Side-chain swaps in a minibinder against bacterial FolD

The binder covered a mostly helical surface of bacterial bifunctional protein FolD, where a helix near the N-terminus lies beside the C-terminal helix and the tail that follows it. Charged side chains there are interspersed with small and medium-sized nonpolar ones. All the complexes described here were modeled, so every structure and binding outcome is a prediction rather than a measurement.

Target sequence: MPYRRSDSTQGARRLSGKEPAAAARAAAKRRVDELRAAGVVPLLALVSVGEDPASQIYMKRKTEACAEAGIEVRRVAIPQGADTRSVVDRVRALGDDPAVHGILVQLPLAPPAERQAVLEAVPPHKDVDGFHPENAGRLATGLPGFVPATPKGILELLRYHQLPLAGKHAVVLGRSNIVGRPTATLLSTRGVDMTVTLGHSASGPALQSLAREADLLIAAIGKPEMVTGDWVKPGAVVVDVGIHRVPAEKGTRITGDVEVATVAPLASAYTPVPGGVGPMTVAMVVVSTVLAAERQMAGIRV

Starting minibinder, 80 residues: MKKVEQKDLFDNVRFIIARFIPARFLIKKGDVFEDEDGNYYVKVNGKTYKLKDSKKAKEENDGIEYLTSDEILKLFEEVS

The predicted pose of the binder on its target:
Amino acid sequence: MPYRRSDSTQGARRLSGKEPAAAARAAAKRRVDELRAAGVVPLLALVSVGEDPASQIYMKRKTEACAEAGIEVRRVAIPQGADTRSVVDRVRALGDDPAVHGILVQLPLAPPAERQAVLEAVPPHKDVDGFHPENAGRLATGLPGFVPATPKGILELLRYHQLPLAGKHAVVLGRSNIVGRPTATLLSTRGVDMTVTLGHSASGPALQSLAREADLLIAAIGKPEMVTGDWVKPGAVVVDVGIHRVPAEKGTRITGDVEVATVAPLASAYTPVPGGVGPMTVAMVVVSTVLAAERQMAGIRV
Amino acid sequence: MKKVEQKDLFDNVRFIIARFIPARFLIKKGDVFEDEDGNYYVKVNGKTYKLKDSKKAKEENDGIEYLTSDEILKLFEEVS
Repeated sequence: MPYRRSDSTQGARRLSGKEPAAAARAAAKRRVDELRAAGVVPLLALVSVGEDPASQIYMKRKTEACAEAGIEVRRVAIPQGADTRSVVDRVRALGDDPAVHGILVQLPLAPPAERQAVLEAVPPHKDVDGFHPENAGRLATGLPGFVPATPKGILELLRYHQLPLAGKHAVVLGRSNIVGRPTATLLSTRGVDMTVTLGHSASGPALQSLAREADLLIAAIGKPEMVTGDWVKPGAVVVDVGIHRVPAEKGTRITGDVEVATVAPLASAYTPVPGGVGPMTVAMVVVSTVLAAERQMAGIRV
Repeated sequence: MKKVEQKDLFDNVRFIIARFIPARFLIKKGDVFEDEDGNYYVKVNGKTYKLKDSKKAKEENDGIEYLTSDEILKLFEEVS
């Protein structure tokens, strides 16, 4: 479908993540029912180190979504102060347990546990967050593997809303290993077929003019409302990955990386915050856990 | 037709069949056979199902992880 121009605040289409997330969870539940009928109970091990309050909220949402789908969740809460080796040993034990199909290490890790060593301890075939370097490499080379939940969710959201992607230009703002880099890689893979520009804080003054060339603008900067109308080509689709609690007259409000008031008059469509990318991220954890269990049932280790 | 062991299947074919059997029969196992032209067949409970486009399944791996149960079922046709 061609992208529609917006010449007023009434023109921009809201790309809700709630309906596609619900659809993804329902499809996953049917696959879980099939796995259970075949004697396989999908199980996600959810590992945390320390007691970060935001991490508790994220883990609760993931647990609830898994339970809804019929996926068992094993919570592995490691106390703060654990050293890297002790966390790695716990993760490796989960990797060796044939009852455990997926392993998700909730970031951030409380010190002194070192992030990269812990993430690399997850076997690639159970790495449902897709953070192991092997999965990142498989994504980069078009081989089967796990894709991080947020990039996977962005693509699924765009496809649900029937936005044509092939041959169009995406600009991804932000280069984290969690969102920006894997999104740029995913959008440029065979079968998605986008031309992709990856921008970041060190890109210099030309970045805004590059962003204004985008048919699809992915805002993953991590700074409240930094992406204004000055960044957006008329008719562009804008995906807001950010979620921030910022001061407001009556306490706080929730917003993303995108300043909707100035972007909506220009964009053809945009994802809301809340209710856009976030629900998709949670749904993709469920989808990837089901996939891990299915591949292990089939005897596939990649 | 000759019987084919699961370990000898291309990964994409193995995945599709592993999804098909429980989606169609709500059981874990079936036997897999291959004809002289390279077409795959699944036999379960006296019924035989042909994988409609075995060549395409061997060669394509894009998006198979996203196939719904209904889409998996549509990849096969009953032939006995």

In the starting model, the binder's first helix presented D11, R14, F15, A18, R19 and P22 to the target. Its loop residues L26, K28, E65 and Y66 also made contact, as did S69 and D70 in its third helix. A script chose the swaps, and each candidate was built from and compared with the incumbent, meaning the best design so far. Swaps always refer to binder residues.

A23E+L26A+E65D probably impaired binding, according to the model. Beforehand, A23 in the first helix had only grazed target E34, while L26 rested on target A37. E65 lay against target L291 and made a backbone hydrogen bond to target R31. The candidate had no reliable modeled pose. An added acid near target E34 or the shortening of either loop side chain could have hurt, but their effects could not be separated. The starting design stayed.

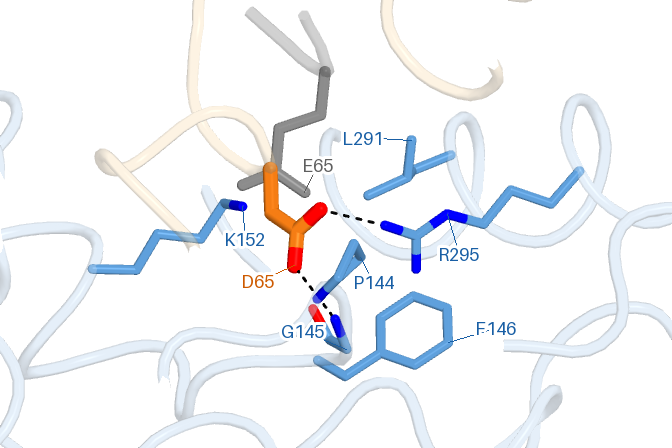
The E65D swap, with the old side chain in gray, the new one in orange, and target residues including K152, L291 and R295 in blue. Only one of the repeated predictions is pictured each time, with dashes for its possible hydrogen bonds; the text counts only contacts that most of the models share.

A18F, applied to the starting design, yielded a looser predicted binder. The alanine had sat in the first helix against target A298, and with phenylalanine there, the binder could not be placed with confidence. Perhaps this version of the interface did not accommodate a much larger side chain, although there were no new contacts to check that against. The swap was dropped.

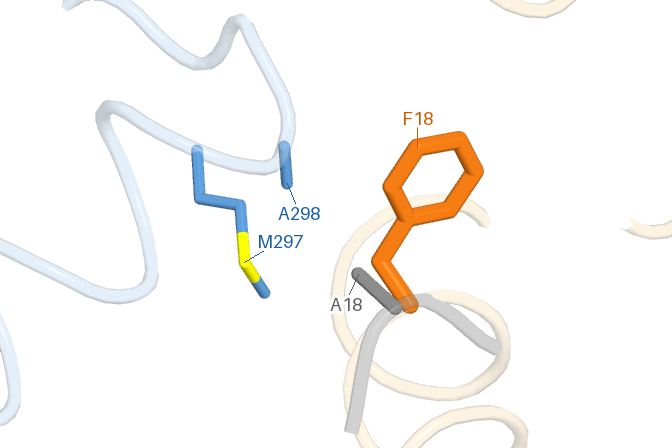
The A18F swap beside target M297 and A298.

With R14V, the incumbent was expected to remain the better binder. R14, in the first helix, had leaned on target A298 and hydrogen-bonded to the backbone of target G299. The valine candidate gave no dependable pose. Valine's side chain cannot donate that hydrogen bond, and its beta branching suits helices poorly, so either could have contributed.

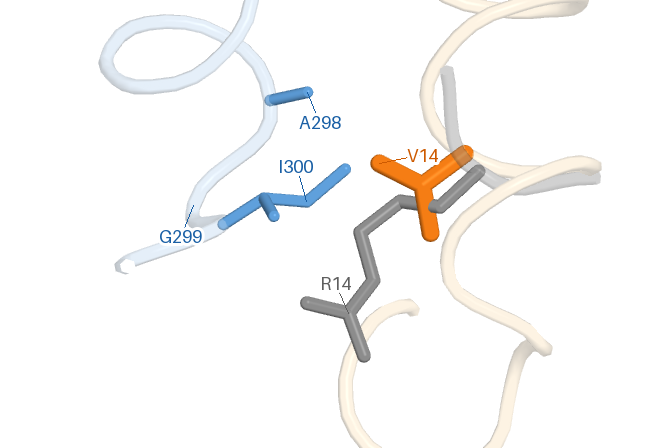
R14V laid onto the earlier design's pose, with target A298, G299 and I300.

R14W was predicted to weaken binding too, and was discarded. The arginine's contacts with target A298 and G299 again gave way to an uncertain pose. Since both a small and a large hydrophobic residue fared worse, size alone seemed an unlikely explanation. A flexible, positive side chain may suit the exposed backbone carbonyls at the end of the target helix.

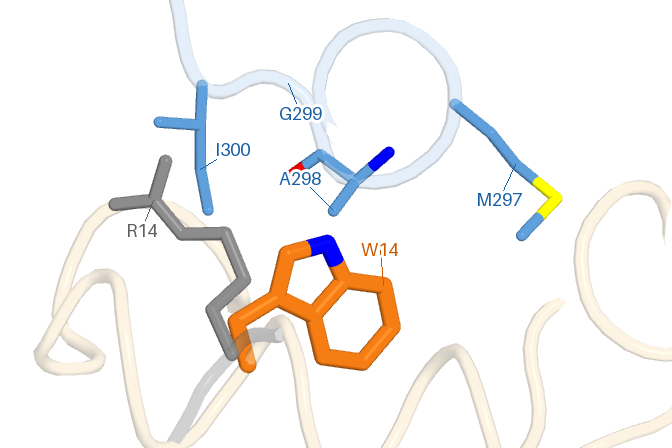
R14W laid onto the earlier design's pose, with target M297, A298, G299 and I300.

L26K yielded a far tighter binder in the prediction and became the incumbent. At this loop position, lysine rested on target A37 just as leucine had, while binder K28 gained a contact with target M297. Those small changes did not explain so large a gain. One possibility is that lysine's hydrocarbon stem preserved the packing while its charged tip was better suited to water and to the nearby target E34.

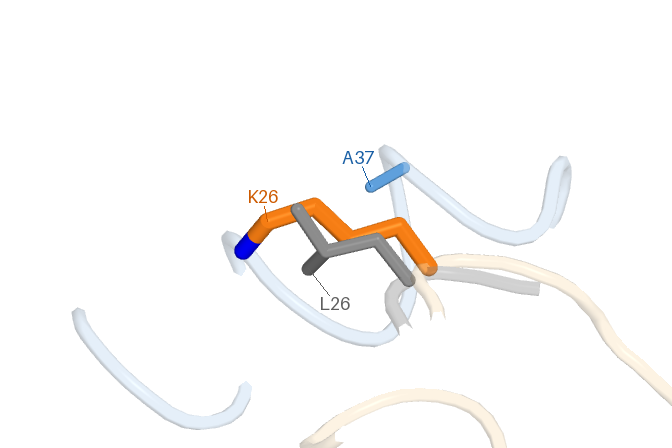
The L26K swap beside target A37.

With R19A, the incumbent was predicted to stay far ahead. R19, in the first helix, had lain against target R31 and E294 and formed a salt bridge with the latter. Alanine left no trustworthy pose. The arginine's closeness to the positive target R31 might have looked like a flaw, but its salt bridge and packing apparently outweighed any repulsion.

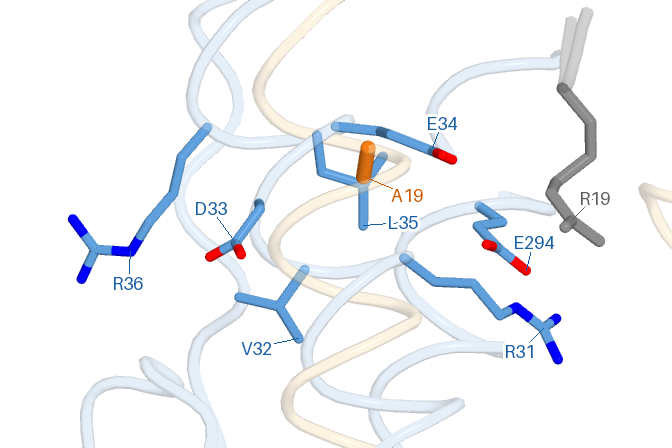
R19A laid onto the earlier design's pose, with target residues including R31, E34, L35 and E294.

Q6H+F15E+A23L was expected to impair binding severely and was not kept. Loop residue Q6 had made no consistent target contact, and A23 had touched target E34. F15, in the first helix, had nestled among target L291, E294, R295 and I300. The candidate's placement was unresolved. F15E was the natural suspect, since it put an acid into a site with nonpolar walls and a neighboring glutamate, but it was never tested alone.

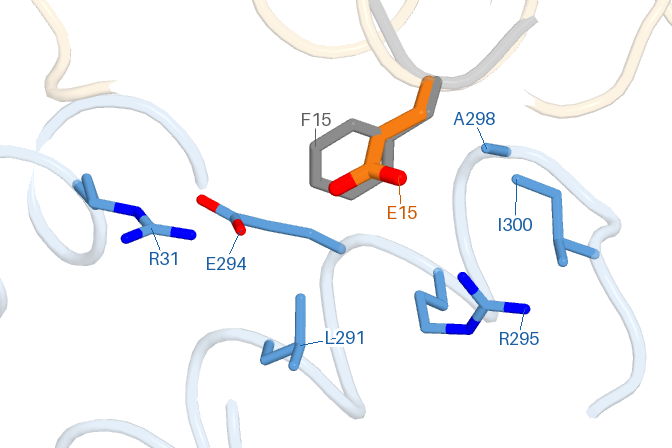
F15E laid onto the earlier design's pose, with target residues including L291, E294, R295 and I300.

P22L gave a tighter modeled binder and was carried forward with L26K. Proline in the first helix had contacted target E34, A38 and M297, whereas leucine contacted target E34, L35 and M297. Elsewhere, binder R14 reached target I300, binder K26 reached target E34, and binder Y66 reached target V287. Binder A18 and A23 lost their packing against target A298 and E34, respectively. Leucine plausibly offered a better hydrophobic partner for target L35, and replacing proline may also have let the helix settle differently.

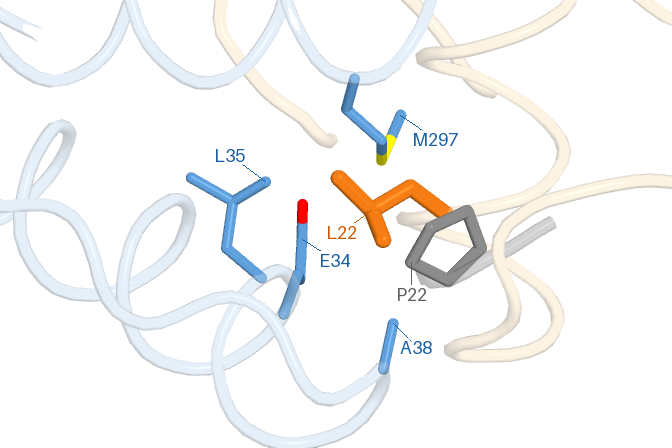
The P22L swap among target E34, L35, A38 and M297.

With A18F+I27K+K28L, the incumbent was predicted to be outperformed, and all three swaps were kept. A18 had only brushed target M297 and A298, but phenylalanine packed against both and against target E294. In the loop, position 27 stayed at the fringe of target A38, while position 28 kept its contact with that alanine and traded target M297 for target V40. Binder R14 lost its contact with target I300, and binder L22 lost its contact with target M297.

The ring and the new leucine appeared to cover the nonpolar surface between the target's helices more fully, though this candidate could not assign credit to any one swap. A18F had hurt when made alone in the starting design, so its effect seemed to depend on the surrounding residues.

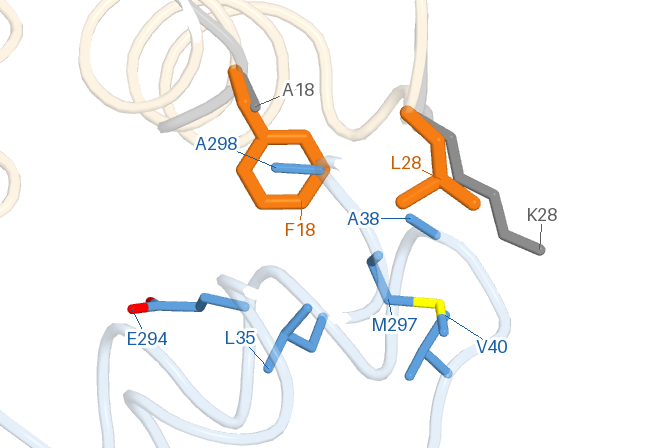
The K28L and A18F swaps with target L35, A38, V40, E294, M297 and A298.

F18Y probably impaired binding, going by the prediction, so phenylalanine stayed. Tyrosine retained the contact with target A298 but not those with target E294 and M297, and binder Y66 came away from target L291. The added hydroxyl may have been hard to fit or to bury, shifting the ring off the surface that phenylalanine had covered.

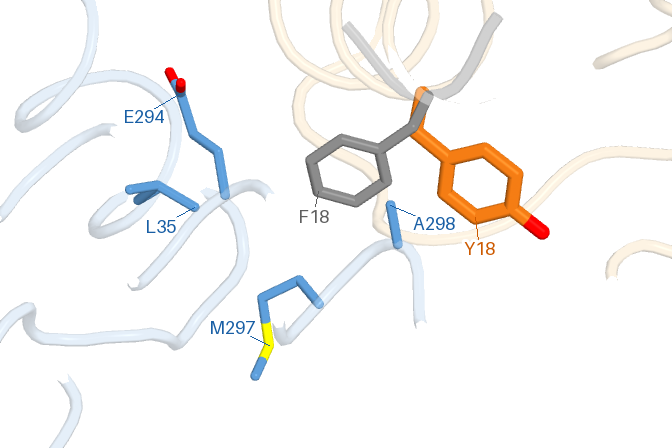
The F18Y swap with target L35, E294, M297 and A298.

L22M, applied to the incumbent, produced a looser predicted binder and was set aside. Methionine kept leucine's contacts with target E34 and L35 and added target A38, but binder R19 lost its packing against target E294. The longer, more flexible chain may have disturbed that neighboring interaction or cost more to hold still. Reaching more of the target locally was no guarantee of a better design.

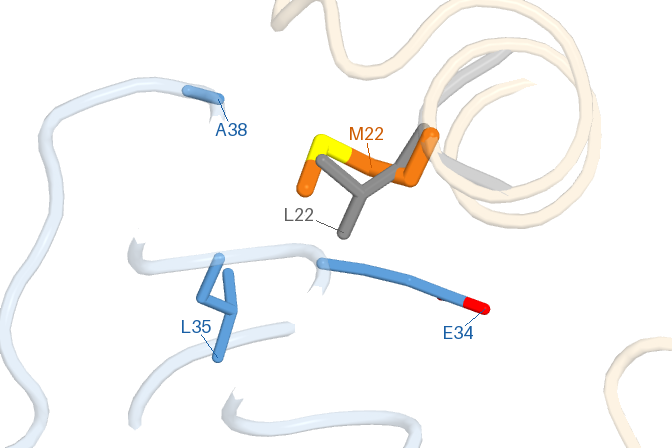
The L22M swap with target E34, L35 and A38.

Against F18A+K26G+L28K, the incumbent was expected to remain much the better binder. Alanine at 18 kept target A298 but gave up target E294 and M297. Glycine at 26 merely skimmed target A37 and A38, where lysine had packed against target E34 and A37. Lysine at 28 held on to target A38 and V40 and, like binder L22, picked up target M297.

Farther away, binder E65 lost a salt bridge to target R295, and binder Y66 exchanged target V287 and L291 for target E156. Removing the ring and loosening the loop could together have shifted the whole binder, but the individual contributions were not resolved.

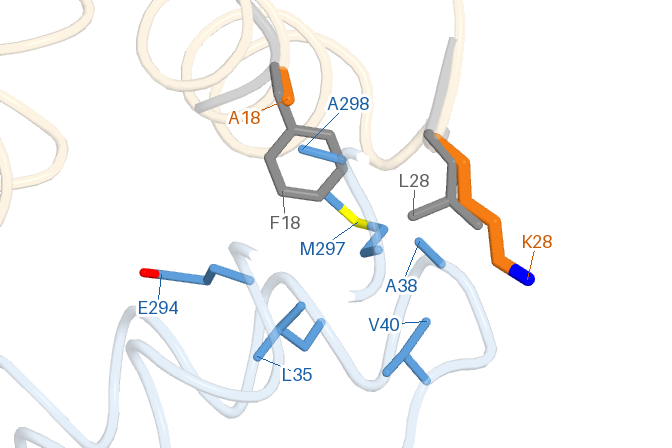
The F18A and L28K swaps with target L35, A38, V40, E294, M297 and A298.

F18E was predicted to reduce binding and was rejected. Like tyrosine, glutamate kept only target A298, losing target E294 and M297, and binder Y66 again lost target L291. A carboxylate was presumably a poor match for a largely nonpolar patch bordered by an acid. The similar losses with neutral tyrosine suggested that fit mattered here, beyond any charge repulsion.

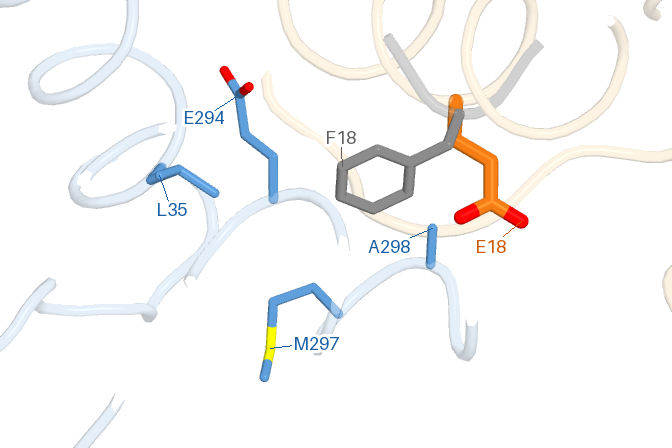
The F18E swap with target L35, E294, M297 and A298.

R19Y yielded a far looser computed binder, leaving the incumbent in place. Tyrosine removed the like-charge pairing with target R31, still packed against that residue, and even hydrogen-bonded to it. However, both the salt bridge and the packing with target E294 disappeared, and binder Y66 lost target K152, V287 and L291. Together with R19A, this pointed to the link with target E294 as an anchor that a hydrogen bond to target R31 could not replace.

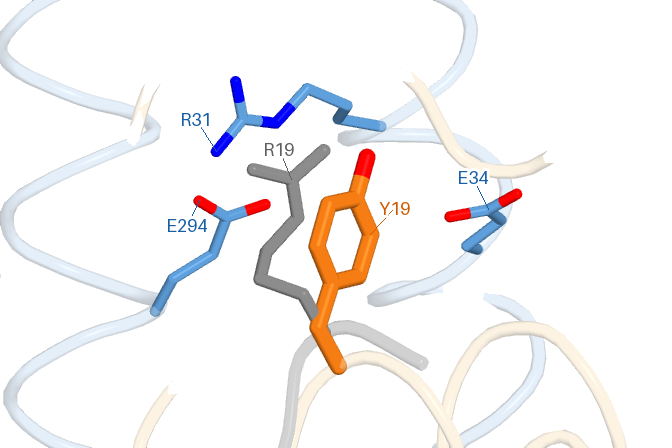
The R19Y swap with target R31, E34 and E294.

The best design overall carried A18F+P22L+L26K+I27K+K28L. It was predicted to bind far better than the starting design, and its interface was modeled with confidence.

Final sequence: MKKVEQKDLFDNVRFIIFRFILARFKKLKGDVFEDEDGNYYVKVNGKTYKLKDSKKAKEENDGIEYLTSDEILKLFEEVS

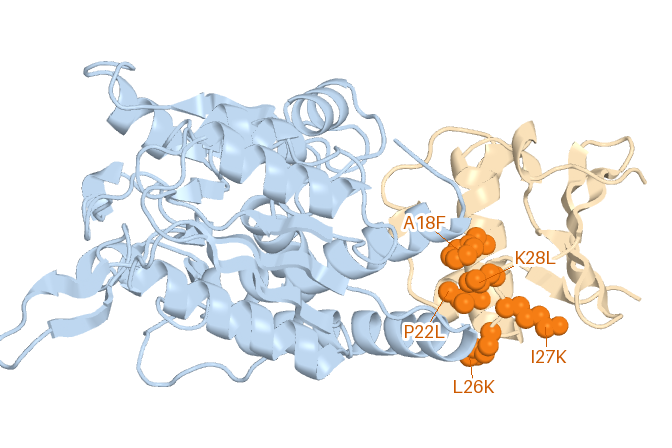
The whole final complex, with the target in pale blue, the binder in pale orange, and the side chains that differ from the start as orange spheres.

For this surface of FolD, the predictions favored a binder helix that combined hydrophobic packing with well-placed arginines. Binder F15 sat among target L291, E294, R295 and I300, binder F18 covered target E294, M297 and A298, and binder L22 met target E34 and L35. Binder R14 hydrogen-bonded to the target G299 backbone, and binder R19 paired with target E294. Phenylalanine at 18 was favored only alongside the other retained swaps.

In the following loop, the predictions favored lysine at 26, against target E34 and A37. Leucine at 28, on target A38 and V40, and lysine at 27 were supported only as part of a group. The rest of the interface was never tested by single swaps: binder D11 on target I300, binder E65 with target R31, L291 and R295, binder Y66 on target K152, V287 and L291, and binder S69 and D70 with target E34 and R30, respectively.

The predictions disfavored valine or tryptophan at binder position 14, tyrosine or glutamate at 18, and methionine in place of leucine at 22. Combinations that put an acid at 15 or trimmed the side chain at 26 also fared poorly. The costliest single swaps removed binder R19, so the models favored keeping its salt bridge even with a like charge close by.